# Nanobody substitutions against a PAAR domain-containing protein

The target is a PAAR domain-containing protein from Pseudomonadota.

Target sequence: MATRYYITLGASTTAGGTVTSASSLLALDGVKVALEGDQVSCPVCGTTGIIGLDGPRLPARHDGRQYALDGDLCLCRCDPPPRLVAVQHLCGQ

Starting nanobody, numbered sequentially like the target: EVQLVESGGGLVQAGGSLRLSCAASGSTLENRLLRWYRQAPGKQRELVASIYRGDLTLYVDSVKGRFTISRDNAENTLYLQMNSLKPEDTAVYYCWDYGGYYSGETYWGQGTQVTVSS

In silico complex, binder last:
Amino acid sequence: MATRYYITLGASTTAGGTVTSASSLLALDGVKVALEGDQVSCPVCGTTGIIGLDGPRLPARHDGRQYALDGDLCLCRCDPPPRLVAVQHLCGQ
Amino acid sequence: EVQLVESGGGLVQAGGSLRLSCAASGSTLENRLLRWYRQAPGKQRELVASIYRGDLTLYVDSVKGRFTISRDNAENTLYLQMNSLKPEDTAVYYCWDYGGYYSGETYWGQGTQVTVSS
Repeated sequence: MATRYYITLGASTTAGGTVTSASSLLALDGVKVALEGDQVSCPVCGTTGIIGLDGPRLPARHDGRQYALDGDLCLCRCDPPPRLVAVQHLCGQ
Repeated sequence: EVQLVESGGGLVQAGGSLRLSCAASGSTLENRLLRWYRQAPGKQRELVASIYRGDLTLYVDSVKGRFTISRDNAENTLYLQMNSLKPEDTAVYYCWDYGGYYSGETYWGQGTQVTVSS
């Protein structure tokens, strides 16, 4: 079973986008972990998307929102949505 | 196999309303990323509305306040309520389902025609 690593502020997407907000209280080396609904820029379609969840995860939540993991979605106008890419491989689920 | 079937299109006068339905089989629509697209004659297909999971919705500016996307999990059906219709809303409307984590595939319905007369 492969580990799904946490997505942190500044992580990229498969379309070259960037996670631009991170609303959790969890930090890894001083960089906050993002949640479902946090913002992601997308240079391909030119819109700001939000993080959508996709795939298996543990039920941990902050303010009712689950933690973003490697392979989750950038919900911008792209079809298909780009996937988030973790930039750290030490902590995950 | 995922199948999406749209219905509810038709001819309507400007200012009127229609509700489009997209019935799904082979896929459960609960907690999915779902969208409506439309394609007018001579134009490229464009996004109209998206719904994600806990009823997080996105609308393009031209339909905000007039269209409402929704999902009925018990009936496994996606809806688009279209109010205050204008002639520029005339198009074939398509539902779209994101295949998700394992497949990465997207699925399209065959479309339903909406025609708004002045």

All structures, and all judgments of stronger, weaker or unchanged binding, are computed rather than measured.

## The CDRs and the target's Cys76–Cys78 loop

The first variant is R35K/Y101E. Binder Arg35 in CDR1 hydrogen-bonds to the backbone of target Cys76 and Cys78. In CDR3, Tyr101 lies against target Arg4, Asp54, Gly55 and Pro56, with a backbone hydrogen bond to Asp54. The pair is predicted to diminish binding, and no reliable complex emerges. Lysine may not bridge two backbone groups as arginine can, and glutamate may be repelled by Asp54, but the effects cannot be separated.

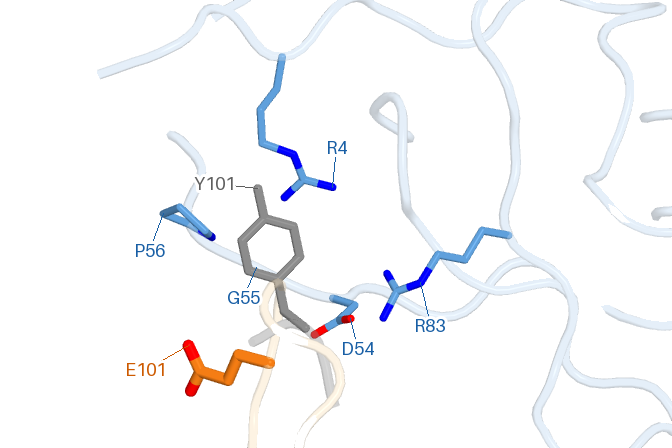
Y101E near target Arg4, Asp54, Gly55, Pro56 and Arg83, with the old side chain gray, the new one orange and target residues blue. Dashes in these pictures mark polar contacts in a single prediction; the text goes by what most predictions agree on, which may be fewer bonds.

L56I/G104D changes CDR2's Leu56, which grazes target Ile50, and CDR3's Gly104, which has no stable contact. The calculation favors this variant, and it becomes the incumbent. Ile56 brushes target Glu36 and Ile50, while Asp104 stays unengaged. Such light contacts do little to explain the gain.

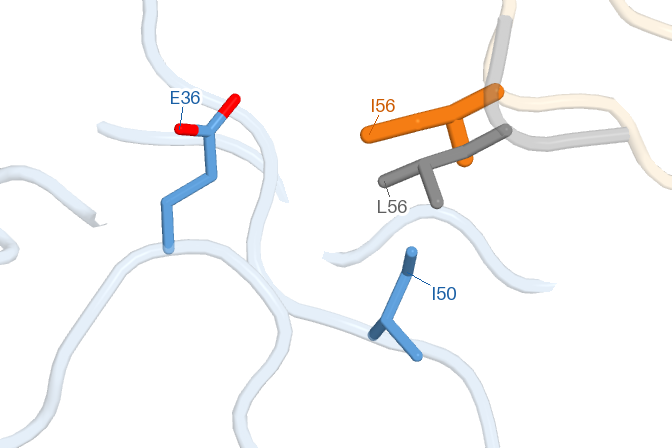
L56I beside target Glu36 and Ile50.

R35Y replaces only the arginine that bonds to target Cys76 and Cys78. Predicted binding falls sharply, and the binder cannot be placed with confidence. A rigid ring with one hydroxyl probably cannot reproduce the hydrogen bonds donated by a guanidinium group.

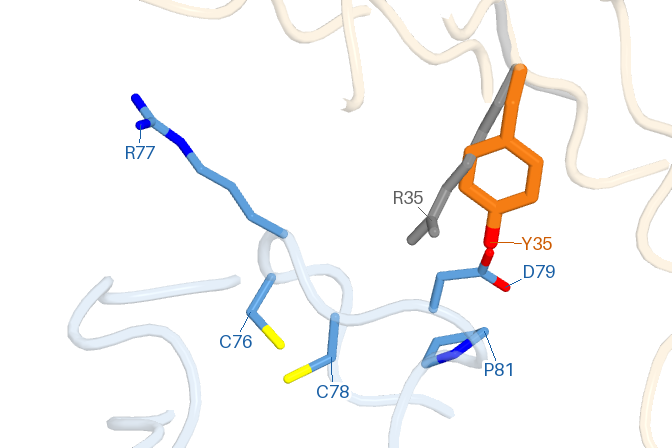
R35Y, laid onto the earlier design's pose, at target Cys76 through Asp79 and Pro81.

R35Y/I56H combines that substitution at the cysteine loop with a change to Ile56, a light contact of target Glu36 and Ile50. It is strongly disfavored, with no dependable pose. Histidine offers no rescue, and its own effect is unknown.

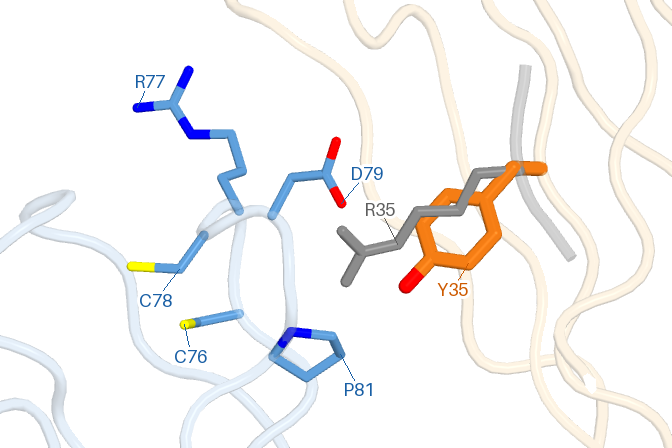
R35Y facing target Cys76, Arg77, Cys78, Asp79 and Pro81.

## Around target Glu36 and Leu75

R53G removes a CDR2 side chain that forms a salt bridge with target Glu36 but also sits near target Arg61. Predicted binding is about the same, so the incumbent stays. Gly53 makes no lasting contact; losing an attraction and a repulsion together may roughly cancel out.

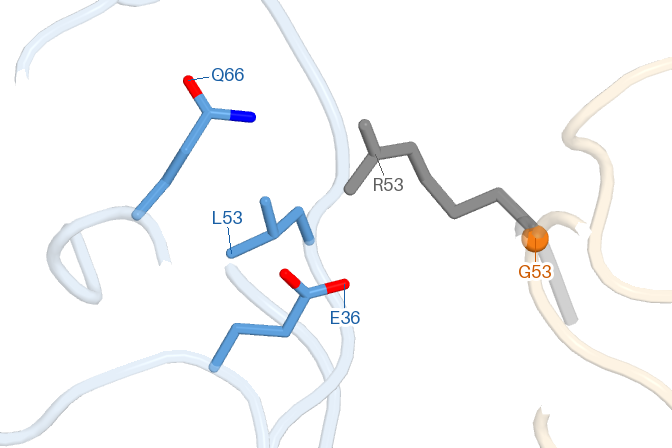
R53G near target Glu36, Leu53 and Gln66.

L33F/R35Y alters two CDR1 residues: Leu33, resting on target Leu75 and Pro81, and Arg35, bonded to the cysteine loop. The calculation heavily disfavors it and leaves the pose uncertain. R35Y alone carries a large penalty, so this says little about Phe33.

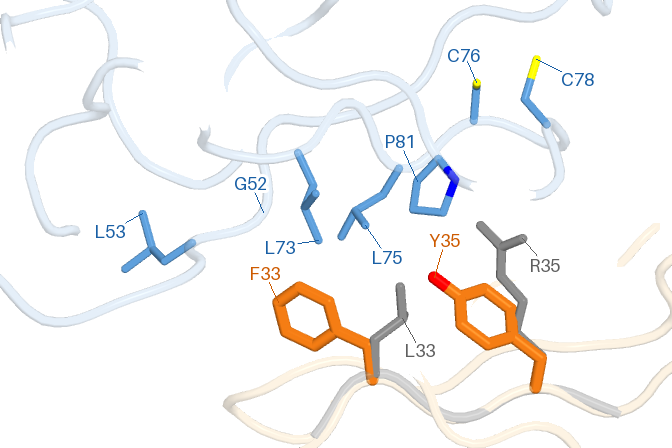
L33F/R35Y, laid onto the earlier design's pose, with target residues including Leu75, Cys76, Cys78 and Pro81.

Next is Y52R/L58I, in CDR2. Tyr52 covers target Glu36, Gly52, Leu53 and Leu75 and hydrogen-bonds to the Leu53 backbone, while binder Leu58 skims target Leu75 and Cys76. Binding is predicted to diminish greatly, and no trustworthy arrangement is found. Losing the well-seated ring is the likelier cause, though neither substitution is isolated.

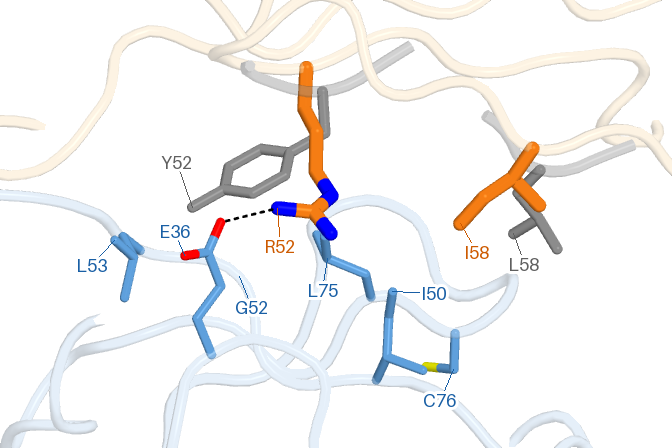
Y52R/L58I with target Glu36, Ile50, Gly52, Leu53, Leu75 and Cys76.

## CDR1, CDR3 and the surface from target Leu73 to Arg83

L34M/D104G changes two residues without persistent target contacts. The prediction is essentially level, and the variant is not kept. Neither new residue engages, although binder Ile56 settles against target Ile50. Asp104 seems dispensable in this background, unless Met34 offsets its loss.

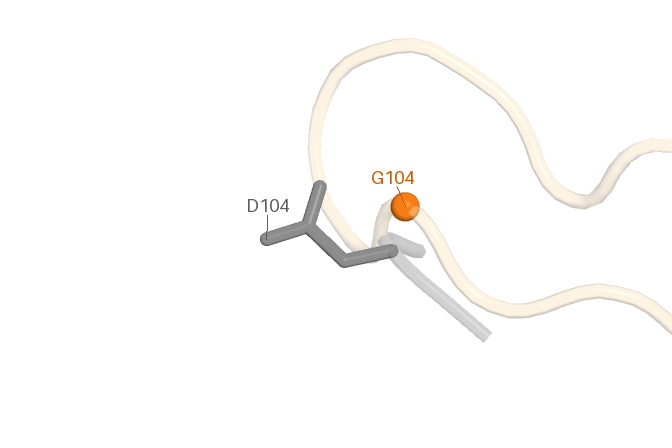
D104G, with no target residue close enough to draw.

Y98L/D104G again replaces the unengaged Asp104, along with Tyr98, which leans on target Leu73 and hydrogen-bonds to target Arg83. This combination is disfavored by the calculation. Leu98 keeps the Leu73 contact but lacks the hydrogen bond. New packing by binder Arg35, Ile56 and Leu58, against target Pro81, Ile50 and Cys76 respectively, does not compensate. Since D104G was tolerated alongside L34M, suspicion falls on Y98L.

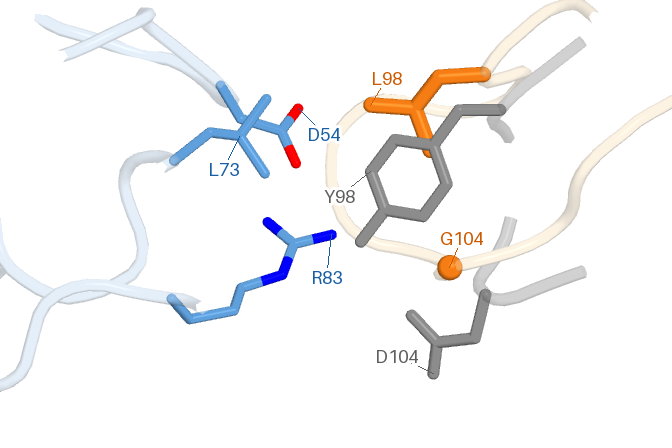
Y98L/D104G near target Asp54, Leu73 and Arg83.

In E30K/L33F, Glu30 has no regular partner, whereas Leu33 touches target Leu75 and Pro81. Computed binding hardly moves, and the incumbent remains. Phe33 reaches target Asp54, Leu73 and Leu75. However, binder Tyr52 loses its contact with target Gly52 and its bond to Leu53, and binder Arg53 loses its salt bridge. The larger ring may gain packing at CDR2's expense.

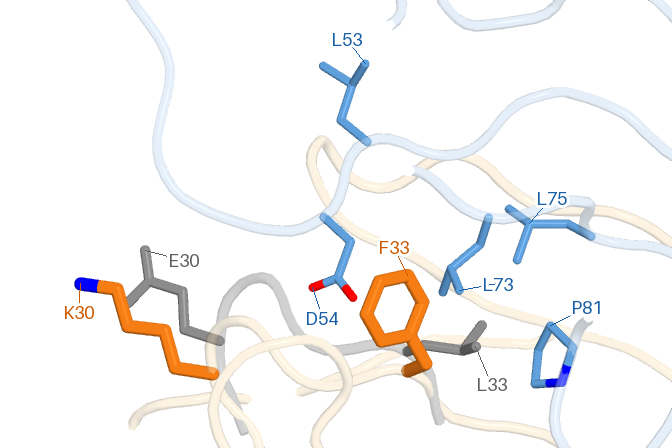
E30K/L33F with target Leu53, Asp54, Leu73, Leu75 and Pro81.

L29I/Y98F changes the noncontacting Leu29 and removes the hydroxyl from Tyr98, the partner of target Leu73 and Arg83. It is predicted to boost binding, and both substitutions are carried forward. Ile29 stays out of contact, Phe98 meets target Leu73 and Pro81, and the backbone of binder Ser103 now bonds to Arg83. Taken with the leucine variant, this suggests that the ring at 98 matters more than the hydroxyl, though Ile29 could also contribute.

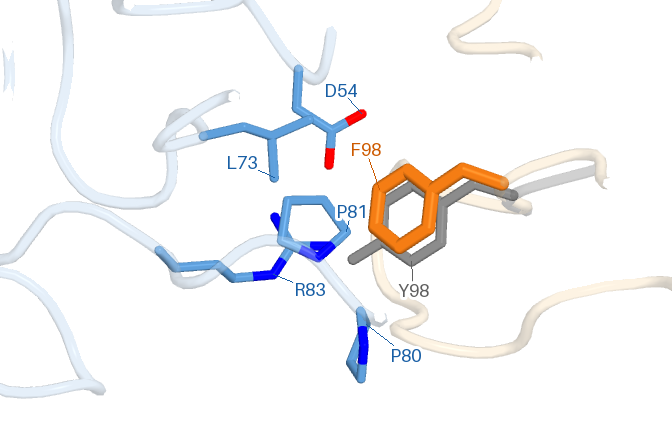
Y98F among target Asp54, Leu73, Pro80, Pro81 and Arg83.

## Charged contacts at target Glu36 and Arg83

R53L/D104Y removes two charges. Arg53 pairs with target Glu36 near Arg61, and in this incumbent Asp104 lies against target Pro80 and forms a salt bridge with Arg83. A large loss of binding is predicted, without a credible pose. Neither replacement can form a salt bridge, and the earlier tolerance of R53G points toward position 104.

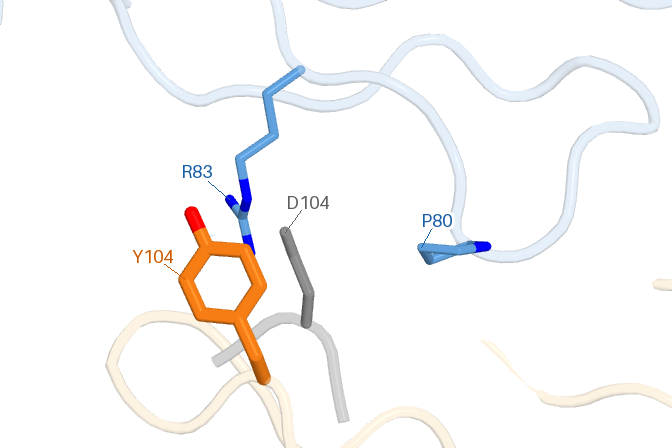
D104Y beside target Pro80 and Arg83.

D104S changes only the aspartate that contacts target Pro80 and Arg83. The calculation strongly disfavors it. Ser104 holds neither partner and binder Tyr52 loses a hydrogen bond to target Glu36, although binder Tyr37 and Tyr101 gain packing with target Asp79 and Asp54. The negative charge appears important now that it meets Arg83.

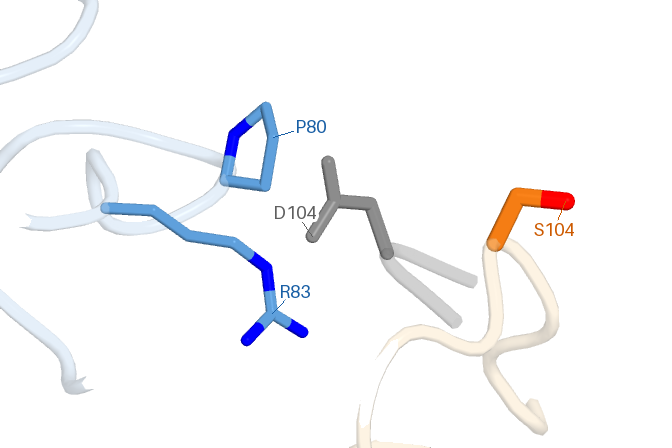
D104S with target Pro80 and Arg83.

R53G returns on the current incumbent, again deleting the arginine that pairs with target Glu36 close to Arg61. Here it is predicted to boost binding, and it is adopted. Gly53 has no contact of its own, but binder Phe98 gains target Pro80 and binder Tyr102 gains target Gly55. Removing the bulky, charged side chain may let CDR3 seat better, a benefit that apparently needs the L29I/Y98F background.

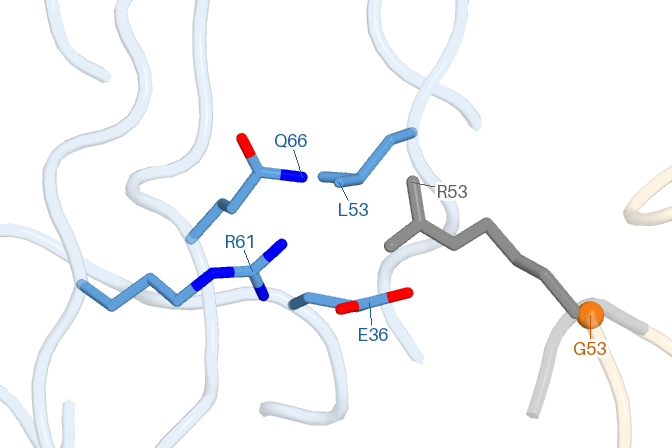
R53G near target Glu36, Leu53, Arg61 and Gln66.

## The periphery of CDR1 and CDR2

E30S/G54R alters two binder positions with no consistent target contact. Predicted binding is roughly unchanged, leaving the incumbent in place. Neither new side chain finds a partner, which may explain the indifference, although binder Phe98 loses its contact with target Pro80.

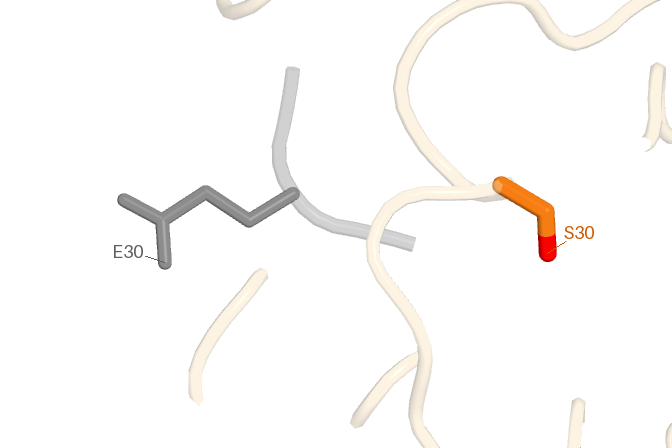
E30S, with the old binder laid onto the new pose and no target residue near enough to draw.

T28D adds a negative charge at Thr28, another CDR1 residue without a stable contact. It is expected to diminish binding. Asp28 is equally unengaged, while binder Tyr102 loses target Gly55. The effect may be indirect, as the contacts give no clear cause.

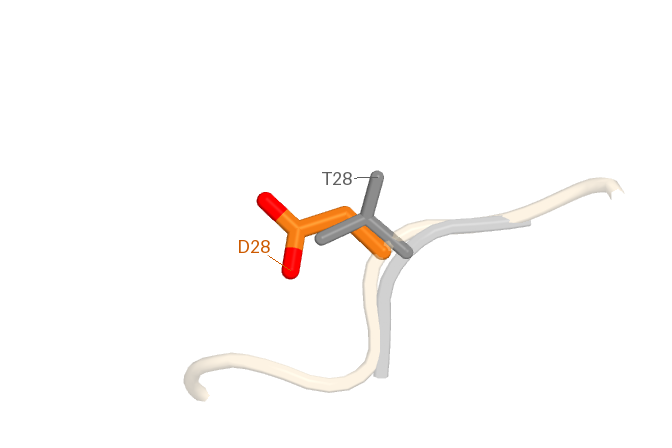
T28D, with no target residue within drawing range.

## Along the target's loops

R35T/F98Y shortens the residue bonded to target Cys76 and Cys78 and restores a hydroxyl to Phe98, which sits against target Leu73, Pro80 and Pro81. Modelled binding drops steeply, and the pose is unresolved. Threonine is probably too short to reach the cysteine backbone, and Tyr98 may add to the cost.

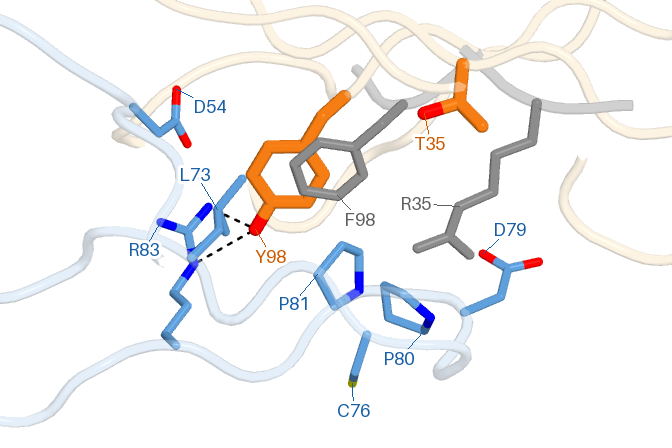
R35T/F98Y with target residues including Leu73, Cys76, Pro80, Pro81 and Arg83.

L58Y/D104F puts rings in place of Leu58, in glancing contact with target Arg77, and Asp104, the partner of target Pro80 and Arg83. The variant is heavily disfavored and yields no reliable complex. Losing the salt bridge would fit the D104S result, although extra bulk at 58 cannot be excluded.

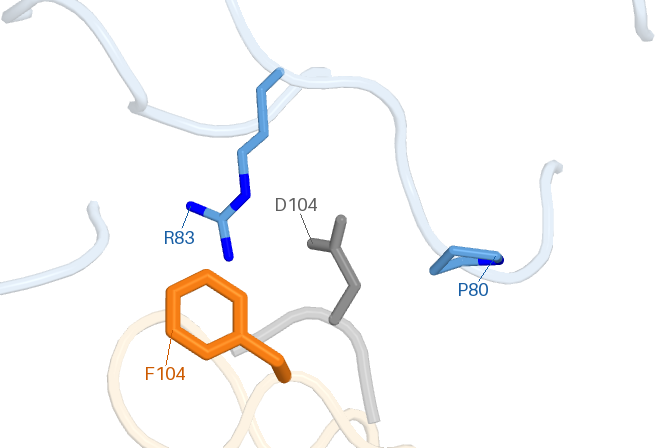
D104F, laid onto the earlier design's pose, beside target Pro80 and Arg83.

F98L/Y102R replaces two CDR3 aromatics. Phe98 contacts target Leu73, Pro80 and Pro81; Tyr102 rests on target Arg4 and Gly55 and bonds through its backbone to Asp54. The pair is predicted to diminish binding substantially. Leu98 retains only Leu73, and Arg102 has no settled contact. Binder Trp96 loses target Asp79 and binder Tyr101 loses its bond to Asp54, despite gains elsewhere such as a hydrogen bond from Tyr101 to Arg4. Reduced packing at 98 and repulsion between Arg102 and target Arg4 are both plausible causes.

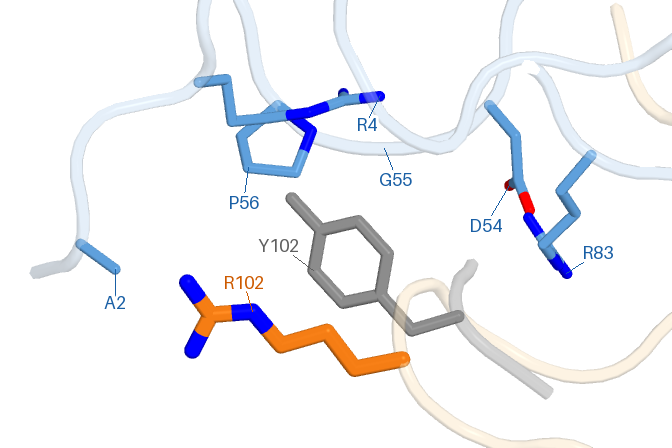
Y102R near target Ala2, Arg4, Asp54, Gly55, Pro56 and Arg83.

## The whole interface

The best design carries L29I/R53G/L56I/Y98F/G104D. It is predicted to bind far better than the starting nanobody, with moderate confidence in the modelled interface.

Final sequence: EVQLVESGGGLVQAGGSLRLSCAASGSTIENRLLRWYRQAPGKQRELVASIYGGDITLYVDSVKGRFTISRDNAENTLYLQMNSLKPEDTAVYYCWDFGGYYSDETYWGQGTQVTVSS

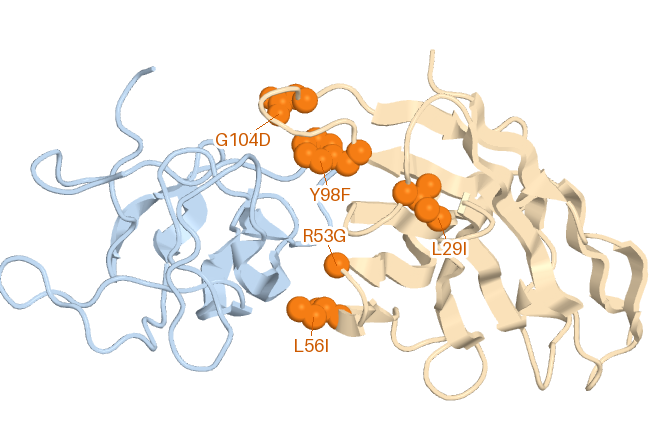
The final complex, with the target pale blue, the binder pale orange and side chains that differ from the start as orange spheres.

The predictions favor arginine at binder position 35, bonding to the backbone of target Cys76 and Cys78, and aspartate at 104 once it can pair with target Arg83. Single substitutions support both. Paired substitutions suggest keeping binder Tyr52 against target Glu36, Leu53 and Leu75, phenylalanine at 98 against target Leu73, Pro80 and Pro81, and tyrosines at 101 and 102 along the target's Asp54–Pro56 loop.

Hydrophobic binder residues complete the modelled interface: Leu33 on target Leu75 and Pro81, Ile56 on target Ile50, and the never-varied Leu47 and Trp96 on the target's Arg77–Pro81 stretch. At binder position 53, glycine is predicted to match or beat arginine, depending on the background.

The calculations argue against replacing binder Arg35, neutralizing an engaged Asp104, or trading the aromatics at 52, 98, 101 and 102 for the smaller or charged residues tried here. They also disfavor aspartate at 28, so even a position without target contacts is not necessarily free to change.